# Reshaping a nanobody against RNA polymerase subunit omega

Our target was bacterial DNA-directed RNA polymerase subunit omega: MVCLDEVTPVIKPTLEELLDQVENKYALVIATAKRARQVKDGSLPMVDIDSANPVTVALEEIATGKIRVEE

The starting nanobody, numbered sequentially along its chain, was: QVQLVESGGGLVRPGGSLRLSCAASGSIVSKRFMGWYRQAPGKQRELVARIGLLNYTDYADSVKGRFTISRDNAKNAVYLQMNSLKPEDTAVYYCNAPSVFRPGDDYWGQGTQVTVSS

Structure prediction before any mutation:
């Protein structure tokens, strides 16, 4: 059998995926919501992505280390 | 207490390759951002590469396409594959493990010298 080419699109992190990566899930949820609110209210994104969704922006900022989560 | 130990540095000619390794004394590699910084004589320490949650990566523009950061959670180690090395890559390379949660809980290695010279 010839396998289909493995095409890996650029995948945006989801909250669910990030929750599996941290010990303090509550802090992650709060930080995501707070940062998404800041972006929605006009704060400049720290990542260069083609999404206007504030939650998506916040998740990528956290996953790449552009912001840190306060406990 | 966590210790980070770098290895794999050395002297290499331009165009050559080196692979740096960073071993951690605890199971922290899977739970933190991991990164490589470098400092050339007389210059400030600069980010070279970072691997974050879900293995997201970020690179300095000067190394994109030449360097690759990777993580091996089973070995609790992080690697920096450096290809097409240039004399301007000469520096002490430091492994770094910033916390997801607190800036003041960062770990640093002692550094490994990389020298690219004819």
């Amino acid at each position: 059998m010839v396998c289909l080419d493995e095409v890996t699109p650029v995948i945006k992190p989801t909250l669910e995926e990030l929750l599996d990566q941290v010990e303090n899930k509550y802090a992650l949820v709060i930080a995501t919501a707070k940062r998404a609110r800041q972006v929605k209210d006009g704060s400049l994104p720290m990542v260069d992505i083609d999404s206007a969704n504030p939650v998506t922006v916040a998740l990528e900022e956290i996953a790449t280390g552009k912001i840190r989560v306060e406990e | 207490q966590v210790q980070l130990v770098e290895s794999g540095g050395g002297l290499v000619r331009p165009g050559g390759s080196l692979r740096l390794s960073c071993a951690a004394s605890g199971s922290i590699v899977s739970k933190r951002f991991m990164g490589w910084y470098r400092q050339a004589p007389g210059k400030q320490r600069e980010l070279v590469a970072r691997i974050g949650l879900l293995n997201y990566t970020d690179y300095a523009d000067s190394v994109k396409g030449r360097f690759t950061i990777s993580r091996d959670n089973a070995k609790n180690a992080v690697y920096l594959q450096m290809n097409s090395l240039k004399p301007e890559d000469t520096a002490v390379y430091y492994c770094n493990a910033p916390s997801v949660f607190r800036p003041g809980d960062d770990y640093w290695g002692q550094g490994t010298q990389v020298t690219v010279s004819s």

Every structure and binding change here was predicted by computer, not measured at the bench.

## 1. R50→K and P98→D

We began with R50→K in the nanobody's CDR2 and P98→D in CDR3. The starting design could not be placed reliably, so neither old residue had known contacts. Our verdict on the prediction: probably a better binder.

D98 formed a salt bridge with target R68, while K50 sat near that same positive charge. The bridge plausibly anchored the complex, although the substitutions came together. This design became the current lead.

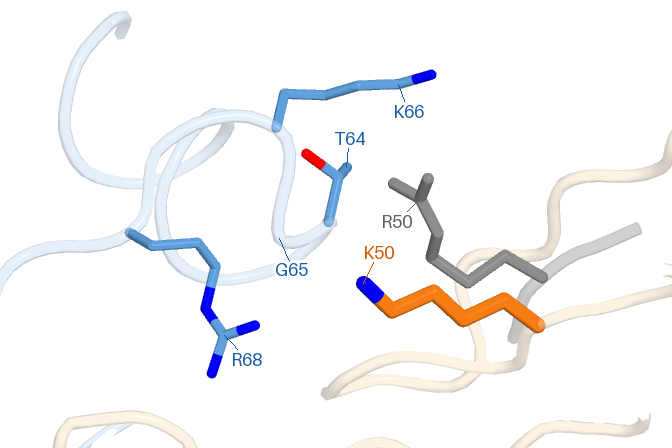
R50→K near target T64, G65, K66 and R68, with the old side chain gray, the new one orange and target residues blue. These views use one predicted model apiece and draw its polar contacts as dashes; the description keeps to bonds found in a majority of the models.

## 2. K50→R and L53→I

Next came K50→R and L53→I, both in CDR2. K50 lay near target R68, while L53 nestled against target L18 and A63 and shared a backbone hydrogen bond with A63. With both made, binding was predicted to be far poorer.

The complex lost its defined arrangement. Isoleucine branches close to the backbone and may have disturbed that snug fit, though this round could not separate the two changes. We kept neither.

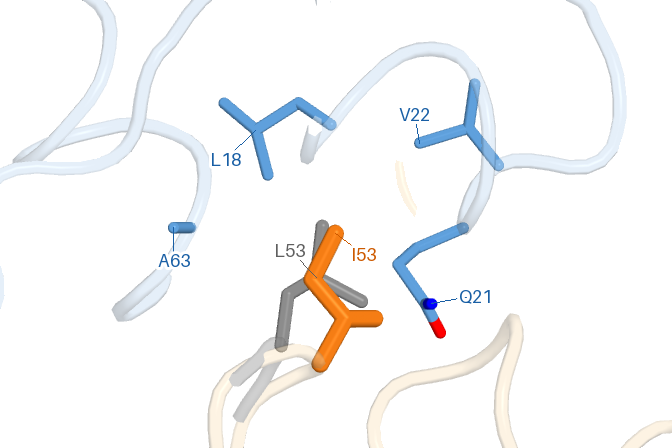
L53→I beside target L18, Q21, V22 and A63.

## 3. S30→N and K50→R

This round paired S30→N in CDR1 with K50→R. S30 only grazed target Q21, and K50 was still near target R68. In summary, the pair was a neutral change in predicted binding.

N30 also grazed Q21, and R50 brushed target T64 and G65. Arginine thus looked tolerable at 50, pointing to L53→I as the likelier problem in round 2. The current lead stayed.

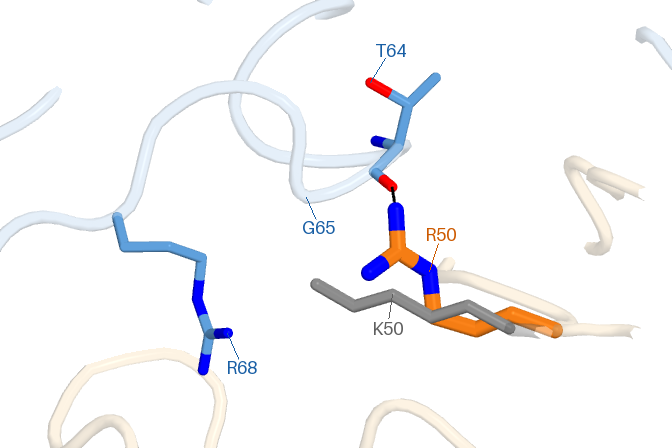
K50→R near target T64, G65 and R68.

## 4. F33→Q and L53→Y

Then we had F33→Q in CDR1 and L53→Y. The F33 ring rested on target G65 and R68, and L53 on target L18 and A63. Relative to the current lead, the pair seemed to strongly disfavor complex formation in the model.

No dependable placement emerged. Glutamine gave up a flat aromatic surface and tyrosine added bulk, so either might have spoiled the fit. Both were dropped.

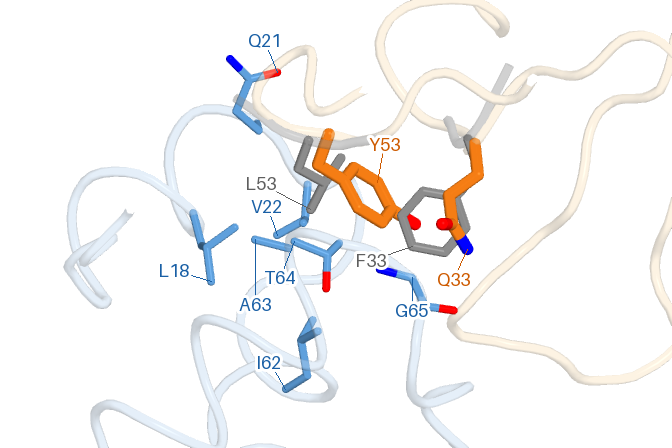
L53→Y and F33→Q near target L18, Q21, A63, T64 and G65.

## 5. L54→F

L54→F changed a CDR2 leucine lying across target P13, E17, L18 and Q21. The computed verdict: probably a much worse binder.

The nanobody no longer settled in one place. Both side chains are hydrophobic, so the likely issue was shape, with a rigid ring too large for this patch. Leucine stayed.

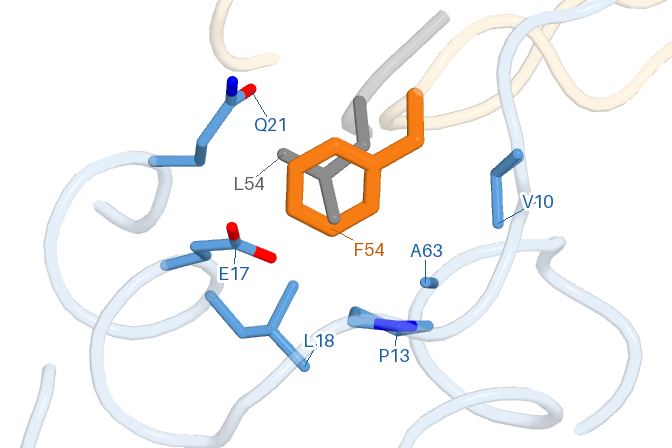
L54→F beside target P13, E17, L18 and Q21.

## 6. G52→A

G52→A added a methyl group in CDR2, where glycine had only skimmed target A63. With it in place, binding was expected to be better.

A52 fitted against target T64, and the nanobody's K31 gained contact with target V22. The methyl probably filled a small gap and may have steadied the loop. This became the current lead.

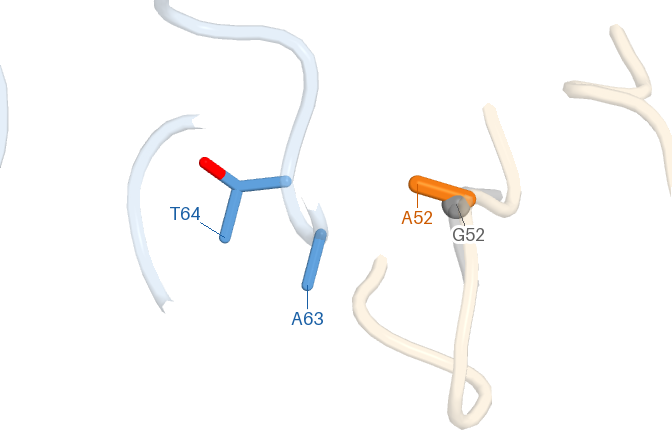
G52→A next to target A63 and T64.

## 7. K31→R and F101→Y

Here K31→R in CDR1 came with F101→Y in CDR3. K31 lay along target Q21, V22 and E23, while F101 sat among target V22, A27, L28, A31 and I62. Taken together, they were a predicted improvement.

R31 formed a salt bridge with target E23. Y101 took up a different position, against target V22, N24, V69 and E71, hydrogen-bonding to the backbone of E23 and N24. The nanobody's F33 reached target T64, its L54 traded packing for a backbone hydrogen bond at target Q21, and its V100 paired backbones with target V69. Salt bridges from nanobody R32 and D58 to target E23 and K66, respectively, disappeared.

The new hydrogen bonds plausibly outweighed those losses, though neither substitution could claim sole credit. We carried both forward.

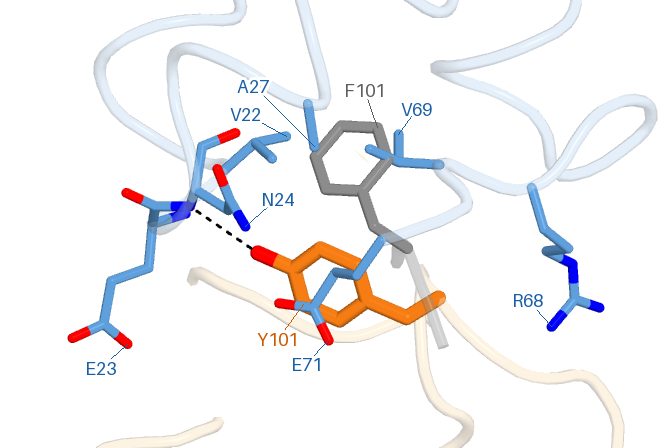
F101→Y among target V22, E23, N24, V69 and E71.

## 8. Y101→L

Y101→L replaced the tyrosine that spanned target V22, N24, V69 and E71 and bonded to the target backbone. Against the current lead, it was predicted to strongly disfavor complex formation.

L101 touched target A27 and L28 instead. Nanobody R31 gained packing with target Q21 and V22, but F33 and K50 lost their holds on target T64, and L54 left target E17. Leucine has neither ring nor hydroxyl, which probably explained the cost. We retained tyrosine.

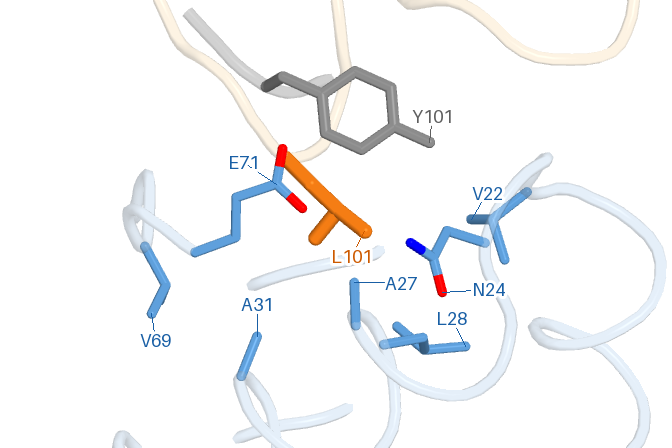
Y101→L among target V22, N24, A27, L28 and V69.

## 9. A52→V

A52→V enlarged the side chain resting against target T64. The model's verdict: probably a much worse binder.

V52 touched both target A63 and T64, but nanobody K50 lost its hydrogen bond to the T64 backbone. Presumably a gap that suited a methyl was too tight for a branched group, so more contact did not mean a better fit. Alanine stayed.

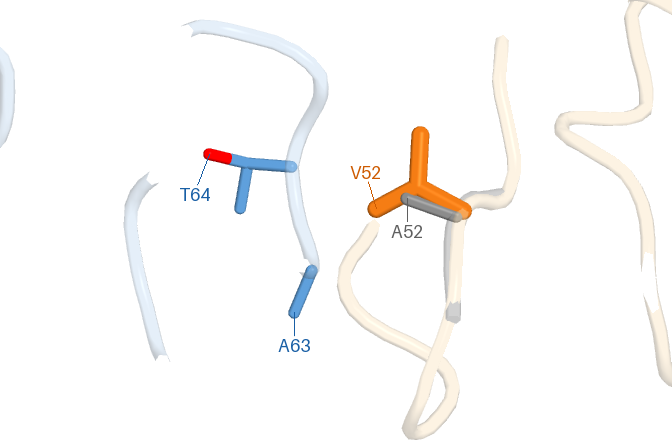
A52→V against target A63 and T64.

## 10. D98→F

D98→F put an aromatic ring in place of the aspartate paired with target R68. With that substitution, binding was expected to be far poorer.

No reliable complex was found. Losing the negative charge, adding bulk, or both could have unseated CDR3. The current lead was unchanged.

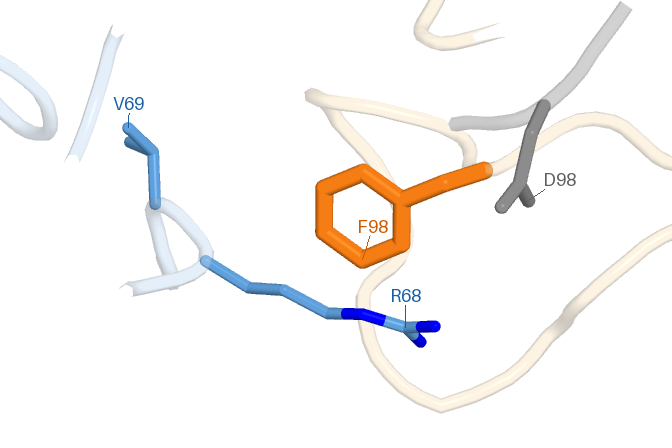
D98→F near target R68 and V69.

## 11. P103→G

P103→G removed a CDR3 proline that leaned on target R68. In summary, this was a computed improvement.

G103 made no lasting contact itself, but its neighbor R102 now paired backbones with target V69 and lay against target E70. Nanobody R31 also gained packing with target Q21. Releasing proline's constraint probably let CDR3 align with the target's tail. This became the current lead.

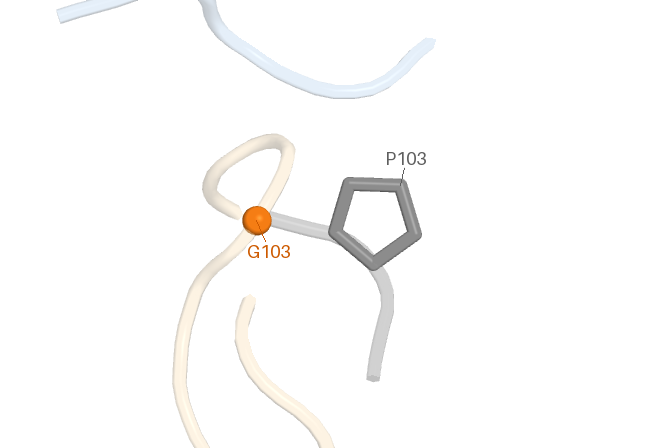
P103→G, with the old binder laid onto the new pose and no target residue near enough to draw.

## 12. R31→K and Y101→L

We then came to R31→K with Y101→L. R31 lay against target Q21 and E23, and Y101 still bonded to the backbone of target E23 and N24. Compared with the current lead, the pair seemed to strongly disfavor the modelled complex.

The binding position became uncertain. Round 8 made the loss of tyrosine a sufficient explanation, leaving lysine's share unknown. We kept neither.

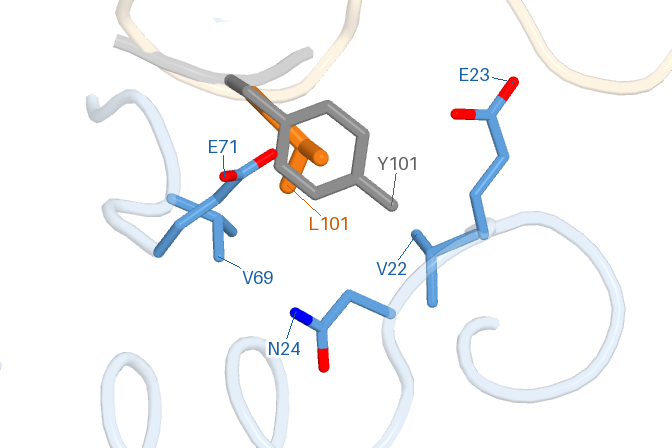
Y101→L near target V22, E23, N24, V69 and E71.

## 13. L54→G

L54→G removed a side chain covering target P13, E17 and L18, at a position whose backbone bonded to target Q21. The predicted verdict: probably a worse binder.

G54 kept the backbone bond. Nanobody S30 added another to Q21, Y56 reached target P13, and V100 met target V22, but these apparently did not replace the leucine's packing. With phenylalanine also disfavored, a medium-sized side chain looked best, and L54 stayed.

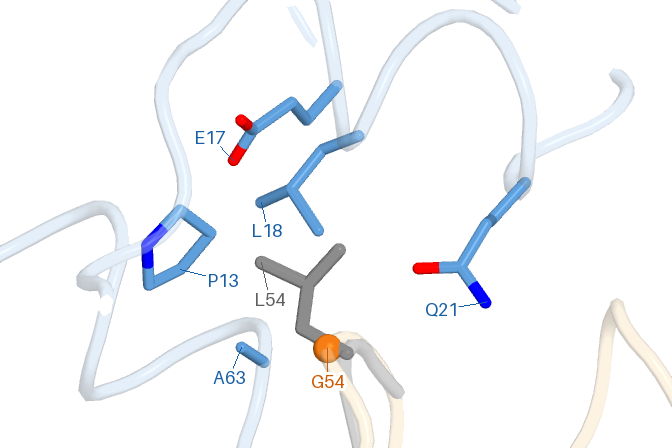
L54→G beside target P13, E17, L18 and Q21.

## 14. D98→N

D98→N swapped the acidic partner of target R68 for a neutral amide of similar size. Once it was made, binding was predicted to be poorer.

N98 only brushed R68, and the salt bridge was gone. Because the shape hardly changed, this was our cleanest evidence that the charge itself mattered. Aspartate stayed.

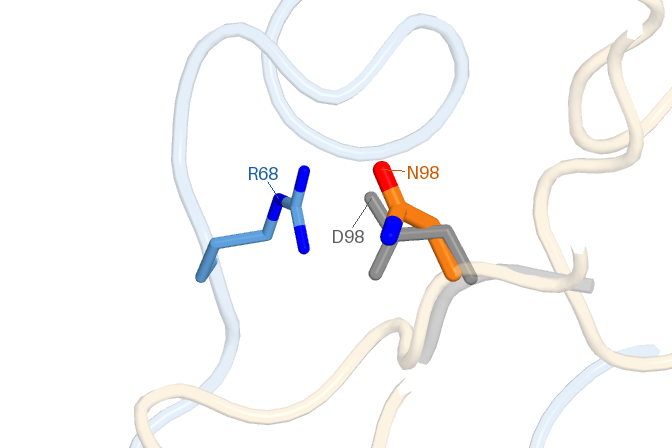
D98→N facing target R68.

## 15. Y56→E and D98→K

This round combined Y56→E in CDR2 with D98→K. Y56 covered target E60, A63 and T64, and D98 bridged to target R68. The pair amounted to a large predicted setback.

E56 sat near the like charge of target E60, and K98 scarcely reached R68. Nanobody K50 approached another positive residue, target K66. There were shifts elsewhere too, including nanobody F33 leaving R68 for target A63 and L54 losing its backbone bond to target Q21. Both new charges looked mismatched, though their costs could not be separated. Neither was kept.

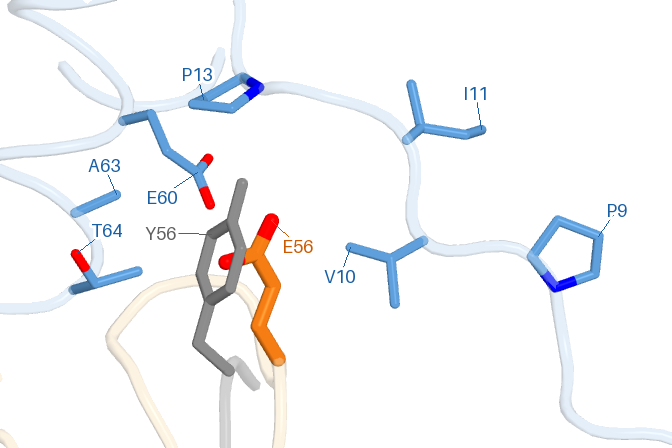
Y56→E near target P13, E60, A63 and T64.

## 16. F33→Q and T57→V

Next were F33→Q and, in CDR2, T57→V. F33 lay over target T64, G65 and R68, while T57 had no consistent target contact. Relative to the current lead, they were predicted to strongly disfavor complex formation.

Q33 only skimmed T64 and G65, V57 stayed off the target, and nanobody V100 gained packing with target V69. Losing the ring was the likelier cause, although V57 could have acted indirectly. We dropped both.

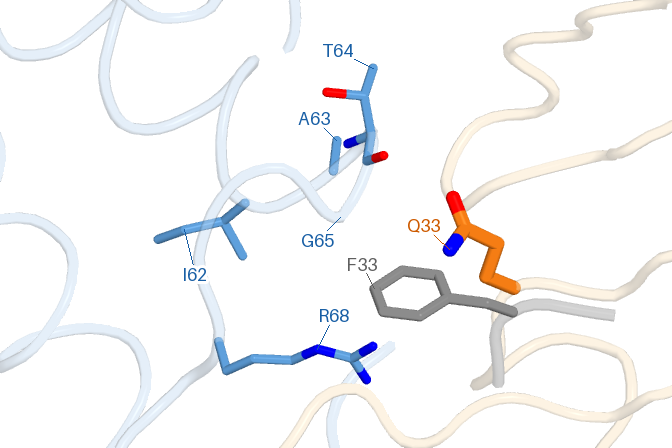
F33→Q near target T64, G65 and R68.

## 17. A52→E

A52→E put a long, acidic side chain where the methyl met target T64. The computed verdict: probably a much worse binder.

The complex could not be placed with confidence. As with valine, crowding was the likely reason, perhaps compounded by burying a charge. Alanine remained.

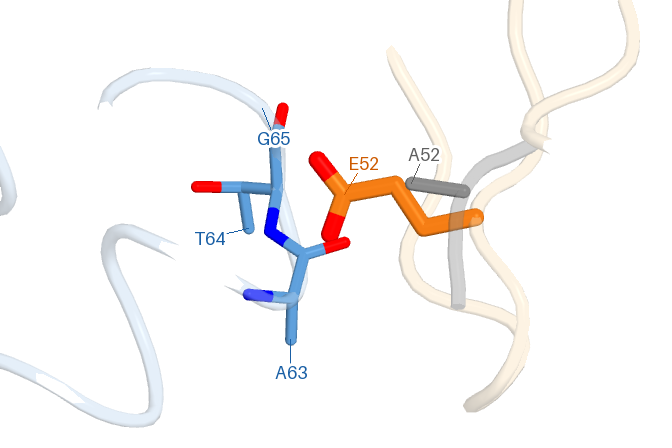
A52→E near target A63, T64 and G65, with the variant laid onto the earlier design's pose.

## 18. L53→A and R102→S

L53→A and R102→S shortened two side chains. L53 sat against target L18, Q21 and A63, while R102 made a salt bridge with target E70 and a backbone bond with target V69. With both made, binding was expected to be far poorer.

No stable placement emerged. Hydrophobic packing and a charge pair were removed at once, and either loss might have been responsible. The current lead stood.

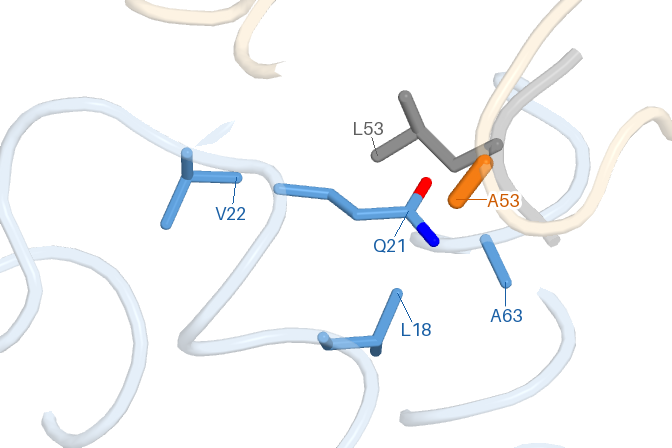
L53→A beside target L18, Q21, V22 and A63.

## 19. S99→L and Y101→G

S99→L and Y101→G both fell in CDR3. S99 made a backbone hydrogen bond with target R68, and Y101 lay against target V22, N24, V69 and E71. In summary, the pair was a large setback in predicted binding.

The model found no convincing arrangement. Removing the tyrosine side chain was the obvious suspect given round 8, though leucine at 99 was never tested alone. Neither was carried forward.

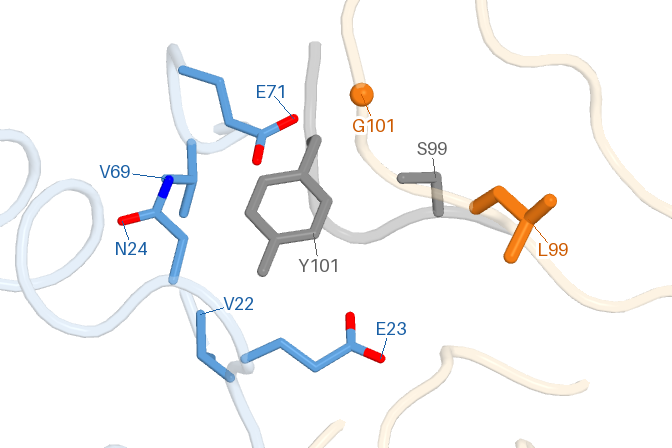
Y101→G and S99→L near target V22, E23, N24, V69 and E71, with the variant laid onto the earlier design's pose.

## What the target wanted

The best design came from round 11 and carried K31→R, R50→K, G52→A, P98→D, F101→Y and P103→G. It had a confidently modelled interface and was predicted to bind far better than the start.

Its sequence was: QVQLVESGGGLVRPGGSLRLSCAASGSIVSRRFMGWYRQAPGKQRELVAKIALLNYTDYADSVKGRFTISRDNAKNAVYLQMNSLKPEDTAVYYCNADSVYRGGDDYWGQGTQVTVSS

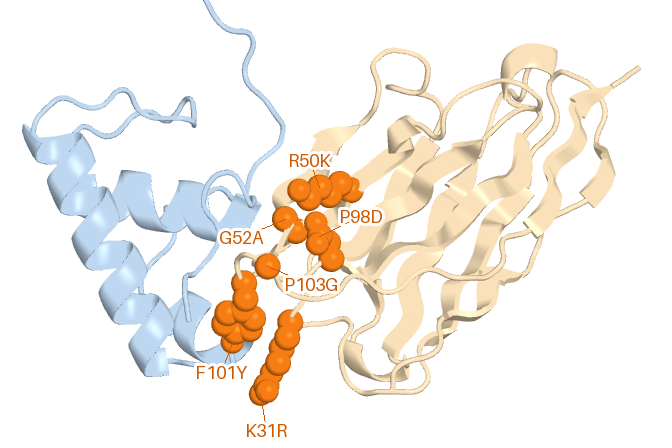
The whole final complex, with the target pale blue, the binder pale orange and side chains that differ from the start as orange spheres.

In CDR2, the predictions favored close-fitting hydrophobic side chains against the target's helices: alanine at 52 against target T64, and leucines at 53 and 54 around target L18. Nanobody F33 and Y56 supplied aromatic surfaces near target T64, although these and L53 were only replaced in paired substitutions. R31 lay along target Q21 and E23, while positions 30 and 50 appeared more forgiving.

In CDR3, they favored a negative charge at 98 facing target R68, tyrosine at 101 with its hydrogen bonds to the backbone of target E23 and N24, and glycine over proline at 103. That flexibility seemed to let R102 join V100 in backbone pairing with target V69 and reach target E70 with its positive charge.

The predictions argued against anything larger than alanine at 52, a ring or a missing side chain at 54, loss of the acid at 98, and loss of the tyrosine at 101. More tentatively, they disfavored reshaping L53, giving up the ring at 33, or placing an acid at 56 beside target E60.